The target was a nucleotidyltransferase domain-containing protein from Pseudomonadota.

Target sequence (residues written without a prefix): MTGMDLTPEQGATLQVLLRRFLPGVTVWAYGSRVKGTARPYSDLDLMVFTTPAQSSLVSELREALDESNLPFLVDVLVWDDLPASFHRNIEEKYAVVQEGNENQR

Starting antibody Fv (heavy chain H: and light chain L:, each numbered sequentially): VH: QVQLQQSGAELVRAGSSVKMSCKASGYTFTKSFMNWVKQRPGQGLEWIGYIKPKDGFTSYNEKFKGKTTLTVDRSSSTAYMQLRSLTSEDAAVYFCARSERVGVGLPVNVMASWGQGTTLTVSS VL: DIQMTQTTSSLSASLGDRVTISCRASQDIDNKLNWYQQKPDGTVKLLIYYASNLQSGVPSRFSGSGSGTDYSLTISNLEHEDIATYFCQQREDFPRTFGGGTKLEIK

A model of the two together, with the target as the first chain:
Amino acid sequence: MTGMDLTPEQGATLQVLLRRFLPGVTVWAYGSRVKGTARPYSDLDLMVFTTPAQSSLVSELREALDESNLPFLVDVLVWDDLPASFHRNIEEKYAVVQEGNENQR
Amino acid sequence: QVQLQQSGAELVRAGSSVKMSCKASGYTFTKSFMNWVKQRPGQGLEWIGYIKPKDGFTSYNEKFKGKTTLTVDRSSSTAYMQLRSLTSEDAAVYFCARSERVGVGLPVNVMASWGQGTTLTVSS
Amino acid sequence: DIQMTQTTSSLSASLGDRVTISCRASQDIDNKLNWYQQKPDGTVKLLIYYASNLQSGVPSRFSGSGSGTDYSLTISNLEHEDIATYFCQQREDFPRTFGGGTKLEIK
Repeated sequence: MTGMDLTPEQGATLQVLLRRFLPGVTVWAYGSRVKGTARPYSDLDLMVFTTPAQSSLVSELREALDESNLPFLVDVLVWDDLPASFHRNIEEKYAVVQEGNENQR
Repeated sequence: QVQLQQSGAELVRAGSSVKMSCKASGYTFTKSFMNWVKQRPGQGLEWIGYIKPKDGFTSYNEKFKGKTTLTVDRSSSTAYMQLRSLTSEDAAVYFCARSERVGVGLPVNVMASWGQGTTLTVSS
Repeated sequence: DIQMTQTTSSLSASLGDRVTISCRASQDIDNKLNWYQQKPDGTVKLLIYYASNLQSGVPSRFSGSGSGTDYSLTISNLEHEDIATYFCQQREDFPRTFGGGTKLEIK
């Protein structure tokens, strides 16, 4: 995950969990890890473009991240749950972590 | 139901060490990071660091590296903080605080549950 | 480190008043701001997270607002149990940092 200041092992862990719980879902990173201000212990901020039907999968992903070997906090927020002002801020600077299917949002 | 019960007040001589505890209940101890926070009398709050109970990974505020050691005992669901080489600057109240996801529609990690604090007094 | 500034260190108000406590960050923190209440007995309680979201169990007379670098906590219809010190705290980056606190007294 270039530009997010993750070790290769951390990036692989993240990719495995995203593929397992949210296959075919667009996932963005934002916040300090894409702004070039991250430290090794900085939070990893993820935005997922899930539907309401996938809400249990998002909850399972959060639990799996908590039980993983990642040494930092990971926030997973759902795009459609956020107000428009948050959308504009995130759209200014983000990195694509997982490409979604066109039939997904 | 989340409770963080901290150990009692300490009076310790300058130059020595102290170890205080934070016993957690009401949640799965290994699933949440535990933070520690310092408050000197009449002053604000300073974040010391956190520990990941599952594997013992720690992250410290640079200001407190070398002063503090964070550990856990998973079998007793207890977090510990040790302070070494005590000086009058270490006299403070120390809190443990659990990182929790709060909110239904916006579940972000925040320090939501706090212990009652442990008062440390340092004698000459 | 991100500095958090609460320029008002103490504030006195009457029961039923509306008070506003300000907090400024040294850089944009993307609404990653919490408000904490510390009662006179020393207990600490989360009031507001992510700038404007009310924590479960917190009375609706508390509200948060702001964006970018400037944030506020508003307490409407002030009650005796609101006697406390109020701290803002940023979670944009580590180390987590707190404002210096605003002590609220009821006259």

All structures and binding outcomes here were predicted by computation, and none was measured.

## Variant 1: H:F57N and L:R91G

Together, H:F57N and L:R91G scored about level with the starting design, which remained the running best. In CDR-H2, the ring of H:F57 had rested against P71, a contact that asparagine did not keep. In CDR-L3, H-bonding and charge both went with the arginine: L:R91 had formed salt bridges with D43 and D75, whereas glycine only grazed D43. The antibody also moved on the target, bringing H:Y50 against L73 and H:P107 against L77, which may have offset the losses.

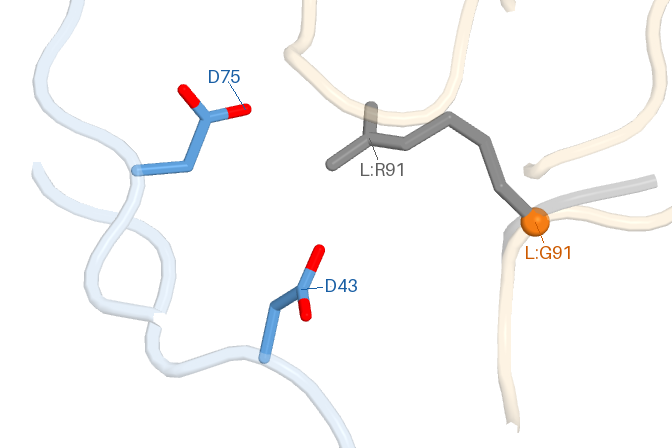
L:R91G beside D43 and D75, with the old side chain in gray, the new one in orange and target residues in blue. These views use one predicted model apiece and draw its polar contacts as dashes; the text follows the consensus of the predictions, so the two can differ.

## Variant 2: H:Y50S and H:V108D

The combination of H:Y50S and H:V108D was computed to be unfavorable. H:Y50 in CDR-H2 had hydrogen-bonded to the backbone of Y41 and P71, and the shorter serine made no lasting contact. H:V108 in CDR-H3 had lain against D75 and L77. Aspartate there put a negative charge near D75, and the neighboring H:N109 lost its backbone hydrogen bond to that residue. Repulsion was a plausible cause, though the two substitutions were not separated.

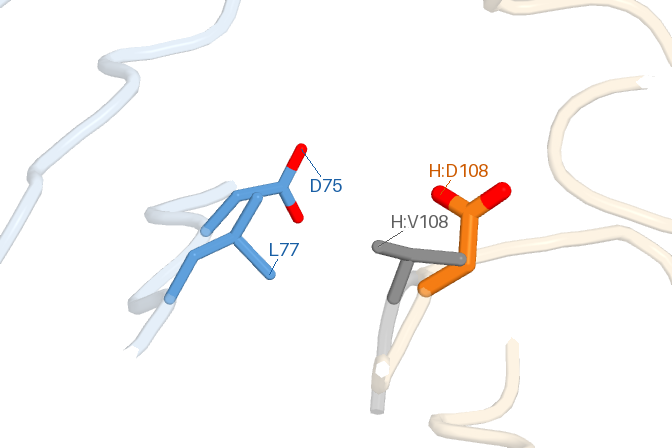
H:V108D with target residues D75 and L77.

## Variant 3: H:K52R and L:K32G

With H:K52R and L:K32G, the design scored below the running best. In CDR-H2, H:K52 had donated hydrogen bonds to the backbone of S68 and L70. Arginine bonded to the backbone of N69 and L70 instead, so it still served that loop. Glycine in CDR-L1 removed the salt bridge from L:K32 to D45, although L:R91 picked up that aspartate. H:F33 also came away from P71, and H:K31 and H:K54 fitted less closely against E67. Either substitution could have contributed.

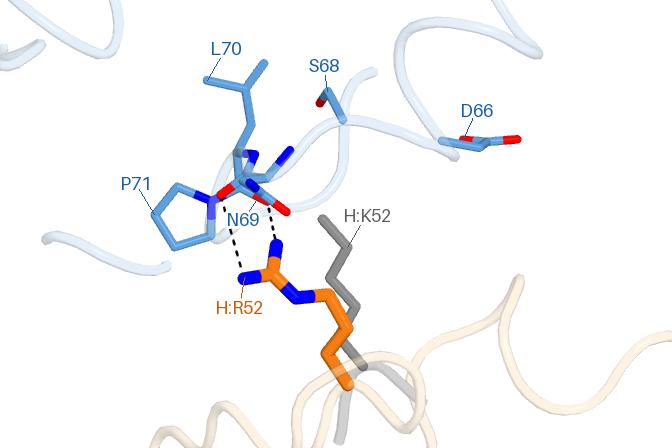
H:K52R with D66, S68, N69, L70 and P71 of the target.

## Variant 4: H:P107K and L:Y50T

Pairing H:P107K with L:Y50T was computed to be roughly neutral, and neither was kept. Lysine in CDR-H3 lay along R62 as proline had, despite their shared positive charge. Threonine in CDR-L2 gave up the aromatic contact between L:Y50 and F86, and L:R91 lost its salt bridge to D43. The result suggested that neither interaction was essential in this setting.

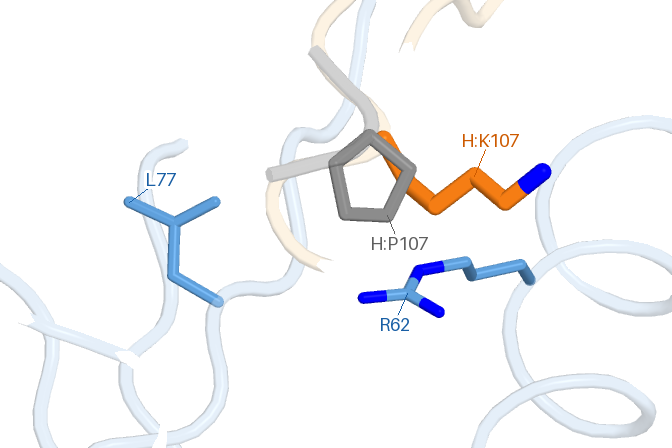
H:P107K shown with R62 and L77.

## Variant 5: H:L106I

H:L106I scored on a par with the running best and was not carried forward. Leucine at this CDR-H3 position had touched L77, and isoleucine reached L82 as well. The site appeared to accept either hydrophobic shape, with no evident reward for the added contact.

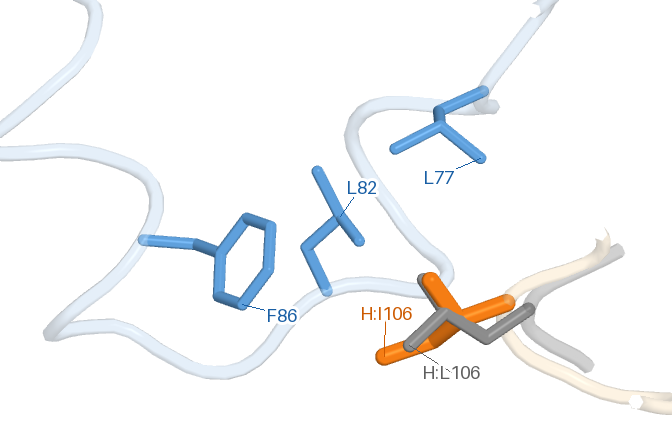
H:L106I among target residues L77, L82 and F86.

## Variant 6: H:R101N

On its own, H:R101N was computed to be strongly unfavorable. The CDR-H3 arginine had stretched along R62, formed a salt bridge with D66 and hydrogen-bonded to the backbone of V74. Asparagine, shorter and uncharged, sustained none of this, and H:V108 lost touch with L77. This single substitution marked H:R101 as a predicted anchor, whose reach and charge apparently outweighed any repulsion from R62.

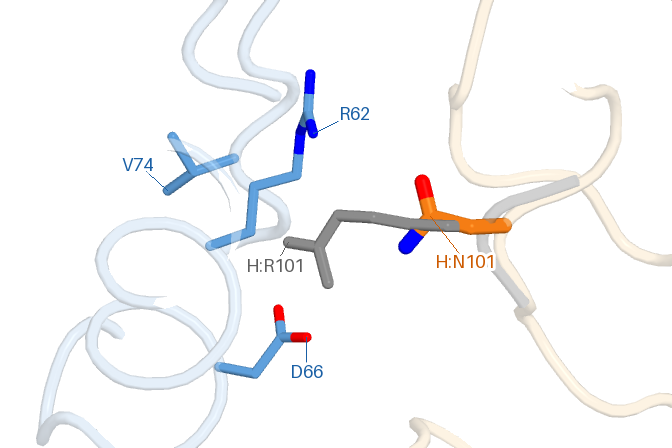
H:R101N with R62, D66 and V74.

## Variant 7: H:K54H and H:R101K

The variant carrying H:K54H and H:R101K scored below the running best. Histidine in CDR-H2 stayed against E67 but lacked the hydrogen bond that H:K54 had made to its backbone. Lysine at H:101 preserved the contact with R62 and the salt bridge to D66, but not the bond to V74. Arginine's branched guanidinium group can serve several acceptors more readily than a single amine can. That may have mattered, but so may the histidine or the lost salt bridge between H:K31 and E67.

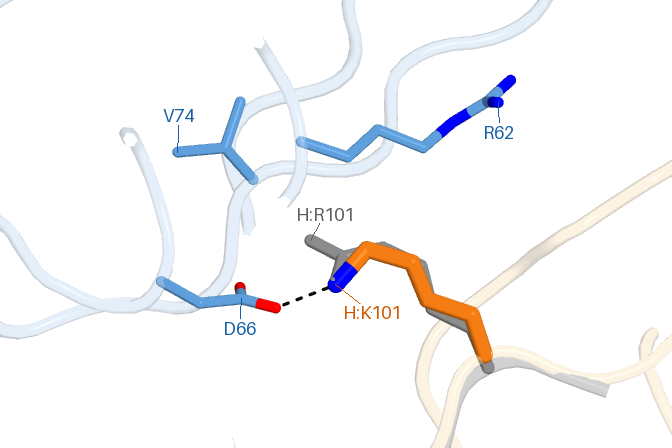
H:R101K beside target residues R62, D66 and V74.

## Variant 8: H:P107A

H:P107A was computed to make little difference, so proline stayed. Alanine still met R62, and L:Y50 gained a contact with L77. As the lysine variant had also suggested, the loop did not seem to depend on proline's rigid ring here.

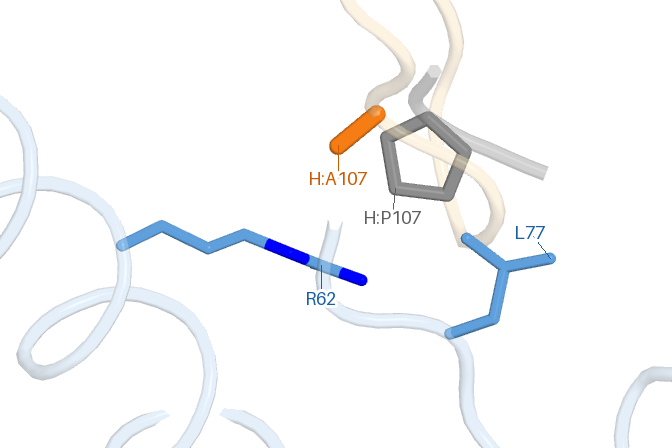
H:P107A with R62 and L77 of the target.

## Variant 9: H:Y50M and H:R101S

Combining H:Y50M with H:R101S proved unfavorable in the computation. Methionine, lacking tyrosine's hydroxyl, only brushed Y41 and made no hydrogen bonds to the target backbone. Serine at H:101 lost the hold on R62, D66 and V74. This agreed with the earlier removals of that arginine, although the contacts did not explain why the decline was smaller than with asparagine alone.

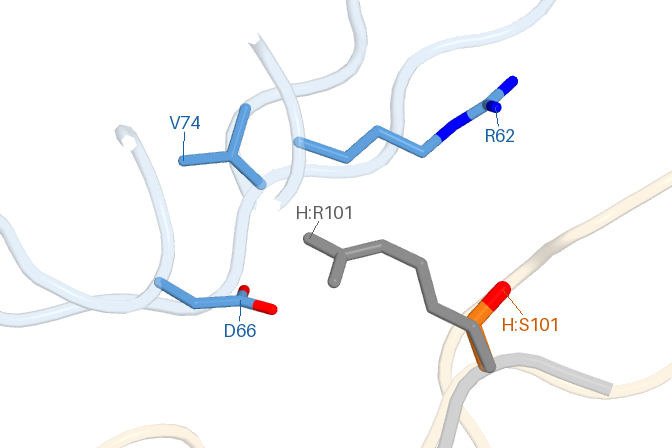
H:R101S shown with R62, D66 and V74.

## Variant 10: H:S99P and L:D93E

H:S99P with L:D93E scored above the starting design and became the running best. In CDR-L3, L:D93 had hydrogen-bonded to S42, while glutamate, longer by one methylene, formed a salt bridge with R39. In CDR-H3, H:S99 had touched L73, which proline did not consistently do in this model.

The antibody settled into a different position. L:Q27 bonded to R39, L:E92 bonded to S32, and H:K54 replaced H:K31 as the salt-bridge partner of E67. Better charge pairing or a stiffer CDR-H3 could have helped, but neither substitution was tried alone.

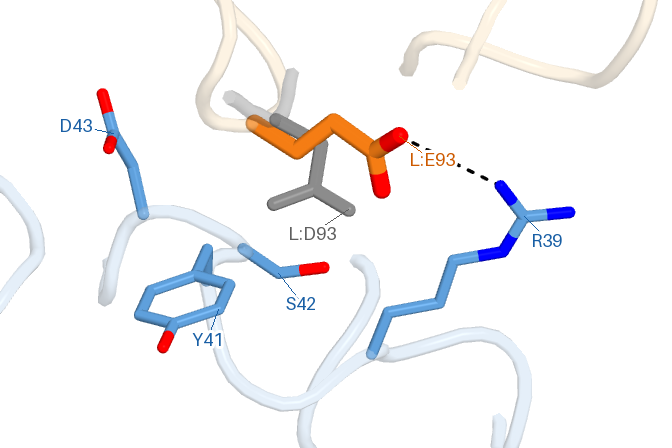
L:D93E with R39, Y41, S42 and D43, the old binder laid onto the new pose.

## Variant 11: L:F94L

L:F94L was computed to be favorable and was added to the running best. In the preceding model, this CDR-L3 phenylalanine had sat against F72 and L73, with a backbone-to-backbone hydrogen bond to Y41. Leucine instead leaned on Y41 and bonded to R39 through its backbone.

H:K31 regained E67 and H:F33 regained P71, while the newly acquired bonds of H:K54, L:Q27 and L:E92 disappeared. The smaller hydrophobic side chain may have let both chains seat more comfortably in an arrangement resembling the original one.

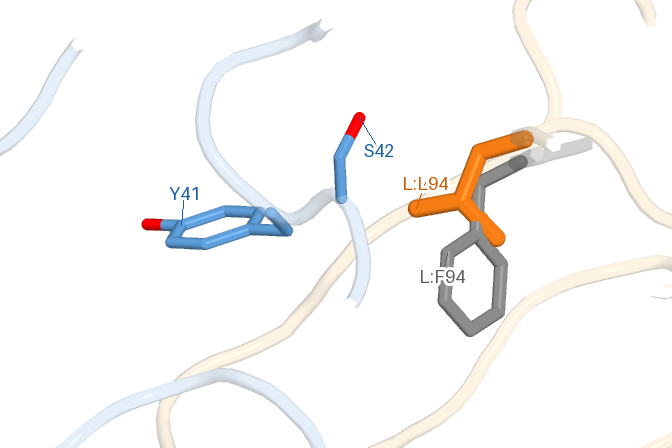
L:F94L with Y41 and S42, the old binder superposed on the new pose.

## Variant 12: H:F57N and L:R91N

The pair H:F57N and L:R91N scored far below the running best. H:N57 again failed to hold P71, and L:N91 offered only a faint contact with D43 in place of the salt bridges to D43 and D75. The antibody was displaced, with H:K31 moving from E67 to E63 and H:F33 leaving P71 and meeting D66.

Similar direct losses had been tolerated in variant 1. Because both the residue at L:91 and the surrounding design differed, the decline could not be assigned simply to the missing charge.

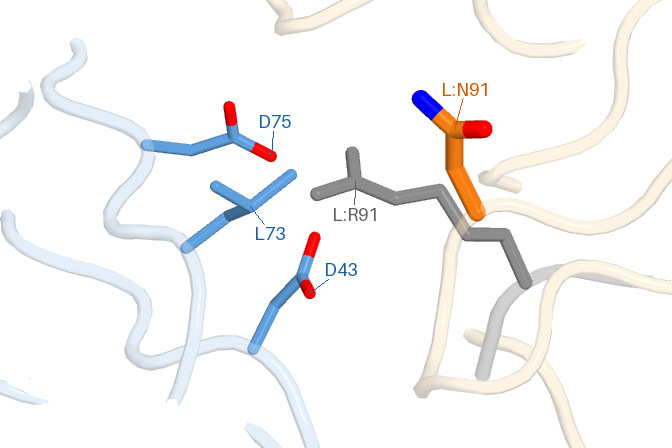
L:R91N with target residues D43, L73 and D75.

## Variant 13: H:G105D

H:G105D scored about the same as the running best and was not retained on its own. The CDR-H3 glycine had hardly reached D81, and aspartate placed a like charge near it. Any repulsion seemed to cost little, perhaps because this spot lay at the edge of the interface.

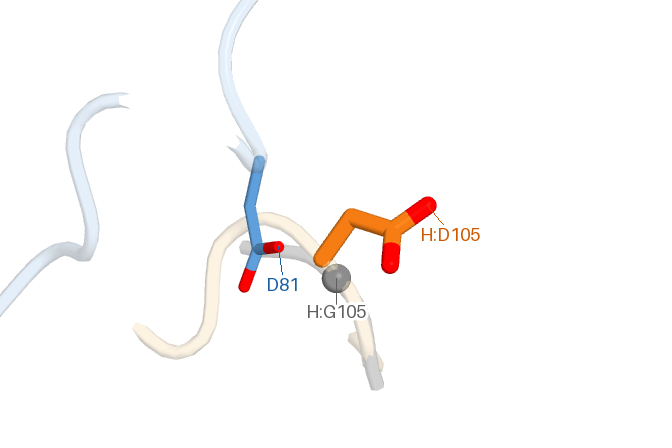
H:G105D next to D81.

## Variant 14: H:G105D and H:P107V

When H:G105D came with H:P107V, the outcome was computed to be favorable, and both entered the running best. H:D105 again sat near D81. H:P107 had touched R62 and L77, whereas valine touched only R62. H:R101 recovered its hydrogen bond to the V74 backbone, although H:V108 drew away from L77.

Since the aspartate alone had been neutral, the comparison pointed to valine, by itself or in concert with it. This β-branched residue may have adjusted the loop to position H:R101 better.

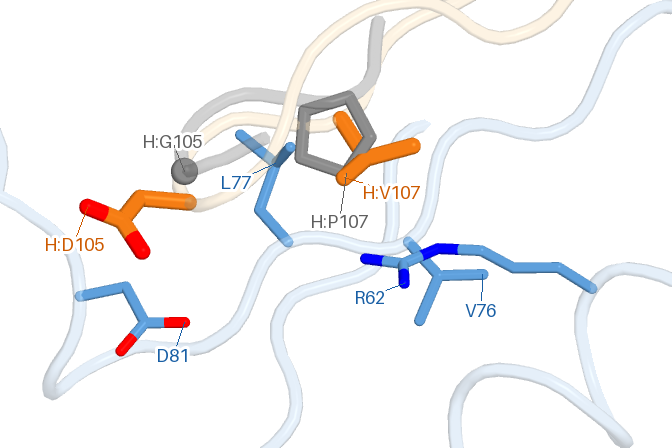
H:P107V and H:G105D with R62, V76, L77 and D81.

## Variant 15: H:L106D and L:E92F

Introducing H:L106D and L:E92F was computed to be highly unfavorable. Aspartate abandoned the hydrophobic contact of H:L106 with L77 and scarcely met R62. In CDR-L3, phenylalanine exchanged the salt bridge between L:E92 and K35 for contacts with G31 and S32, including a backbone hydrogen bond to S32. New salt bridges from L:K32 to D43 and D75 did not rescue the design. Each substitution had removed a chemically well-matched pairing, and their shares of the decline remained unknown.

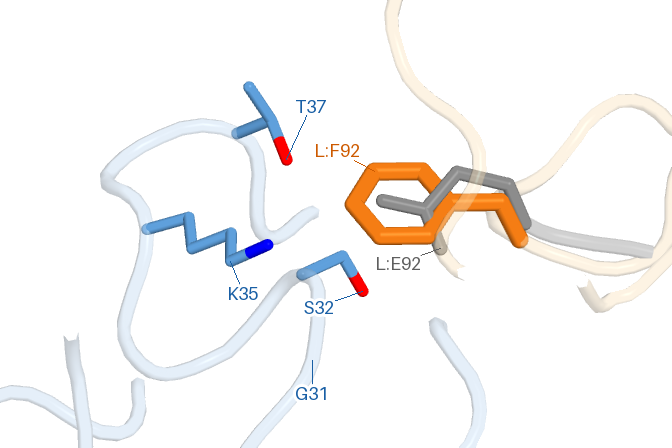
L:E92F with G31, S32, K35 and T37 of the target.

## Variant 16: H:Y50N and H:N109F

H:Y50N together with H:N109F scored close to the running best, and neither was adopted. H:N50 lost tyrosine's hydrogen bond to the P71 backbone. In CDR-H3, phenylalanine gave up the side-chain hydrogen bonds of H:N109 to V74 and D75, but lay against L73 and V74 and kept the backbone bond to D75. Hydrophobic contact may have compensated for the polar losses. The result also showed that H:Y50 was not always required.

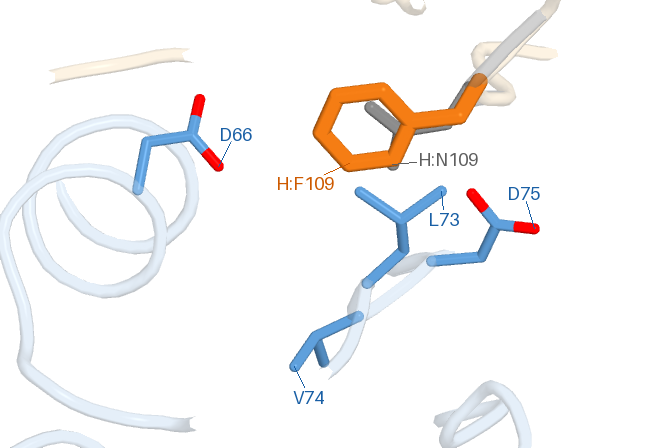
H:N109F with D66, L73, V74 and D75.

## The overall best design

The best design was variant 14, which carried H:S99P, H:G105D, H:P107V, L:D93E and L:F94L. It scored far above the start, and its interface was predicted with confidence. In this model H:P99 touched L73, while L:E93 no longer held R39, leaving its contribution uncertain.

Final sequence: VH: QVQLQQSGAELVRAGSSVKMSCKASGYTFTKSFMNWVKQRPGQGLEWIGYIKPKDGFTSYNEKFKGKTTLTVDRSSSTAYMQLRSLTSEDAAVYFCARPERVGVDLVVNVMASWGQGTTLTVSS VL: DIQMTQTTSSLSASLGDRVTISCRASQDIDNKLNWYQQKPDGTVKLLIYYASNLQSGVPSRFSGSGSGTDYSLTISNLEHEDIATYFCQQREELPRTFGGGTKLEIK

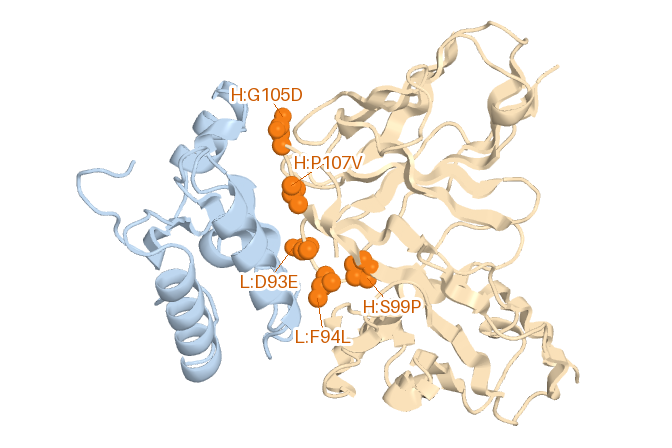
The whole final complex, with the target in pale blue, the binder in pale orange and side chains that differ from the start as orange spheres.

## What the predictions favored

The clearest preference was for arginine at H:101, spanning R62, D66 and the V74 backbone. Every variant that replaced it scored lower. Around this anchor, the best model used nonpolar side chains: H:F33 on P71, F72 and L73, H:F57 on Y41 and P71, H:L106 on L77 and H:V108 against D75. Leucine was favored over phenylalanine at L:94, and valine over proline at H:107 alongside H:D105. H:P99 and L:E93 were supported only as a pair.

Complementary charges completed the interface, with L:K32, L:R91 and L:R96 facing D45, D75 and D43, H:K31 facing E67, and L:D1 and L:E92 facing R39 and K35. H:K52 and H:K54 donated hydrogen bonds to the backbone between E67 and L70. H:109 appeared to accept asparagine or phenylalanine with its backbone bond to D75 intact.

The predictions argued most directly against a short, neutral residue at H:101. On the weaker evidence of paired substitutions, they also discouraged aspartate at H:106 or H:108, and the removal of charge at L:32, L:92 or, in the improved design, L:91.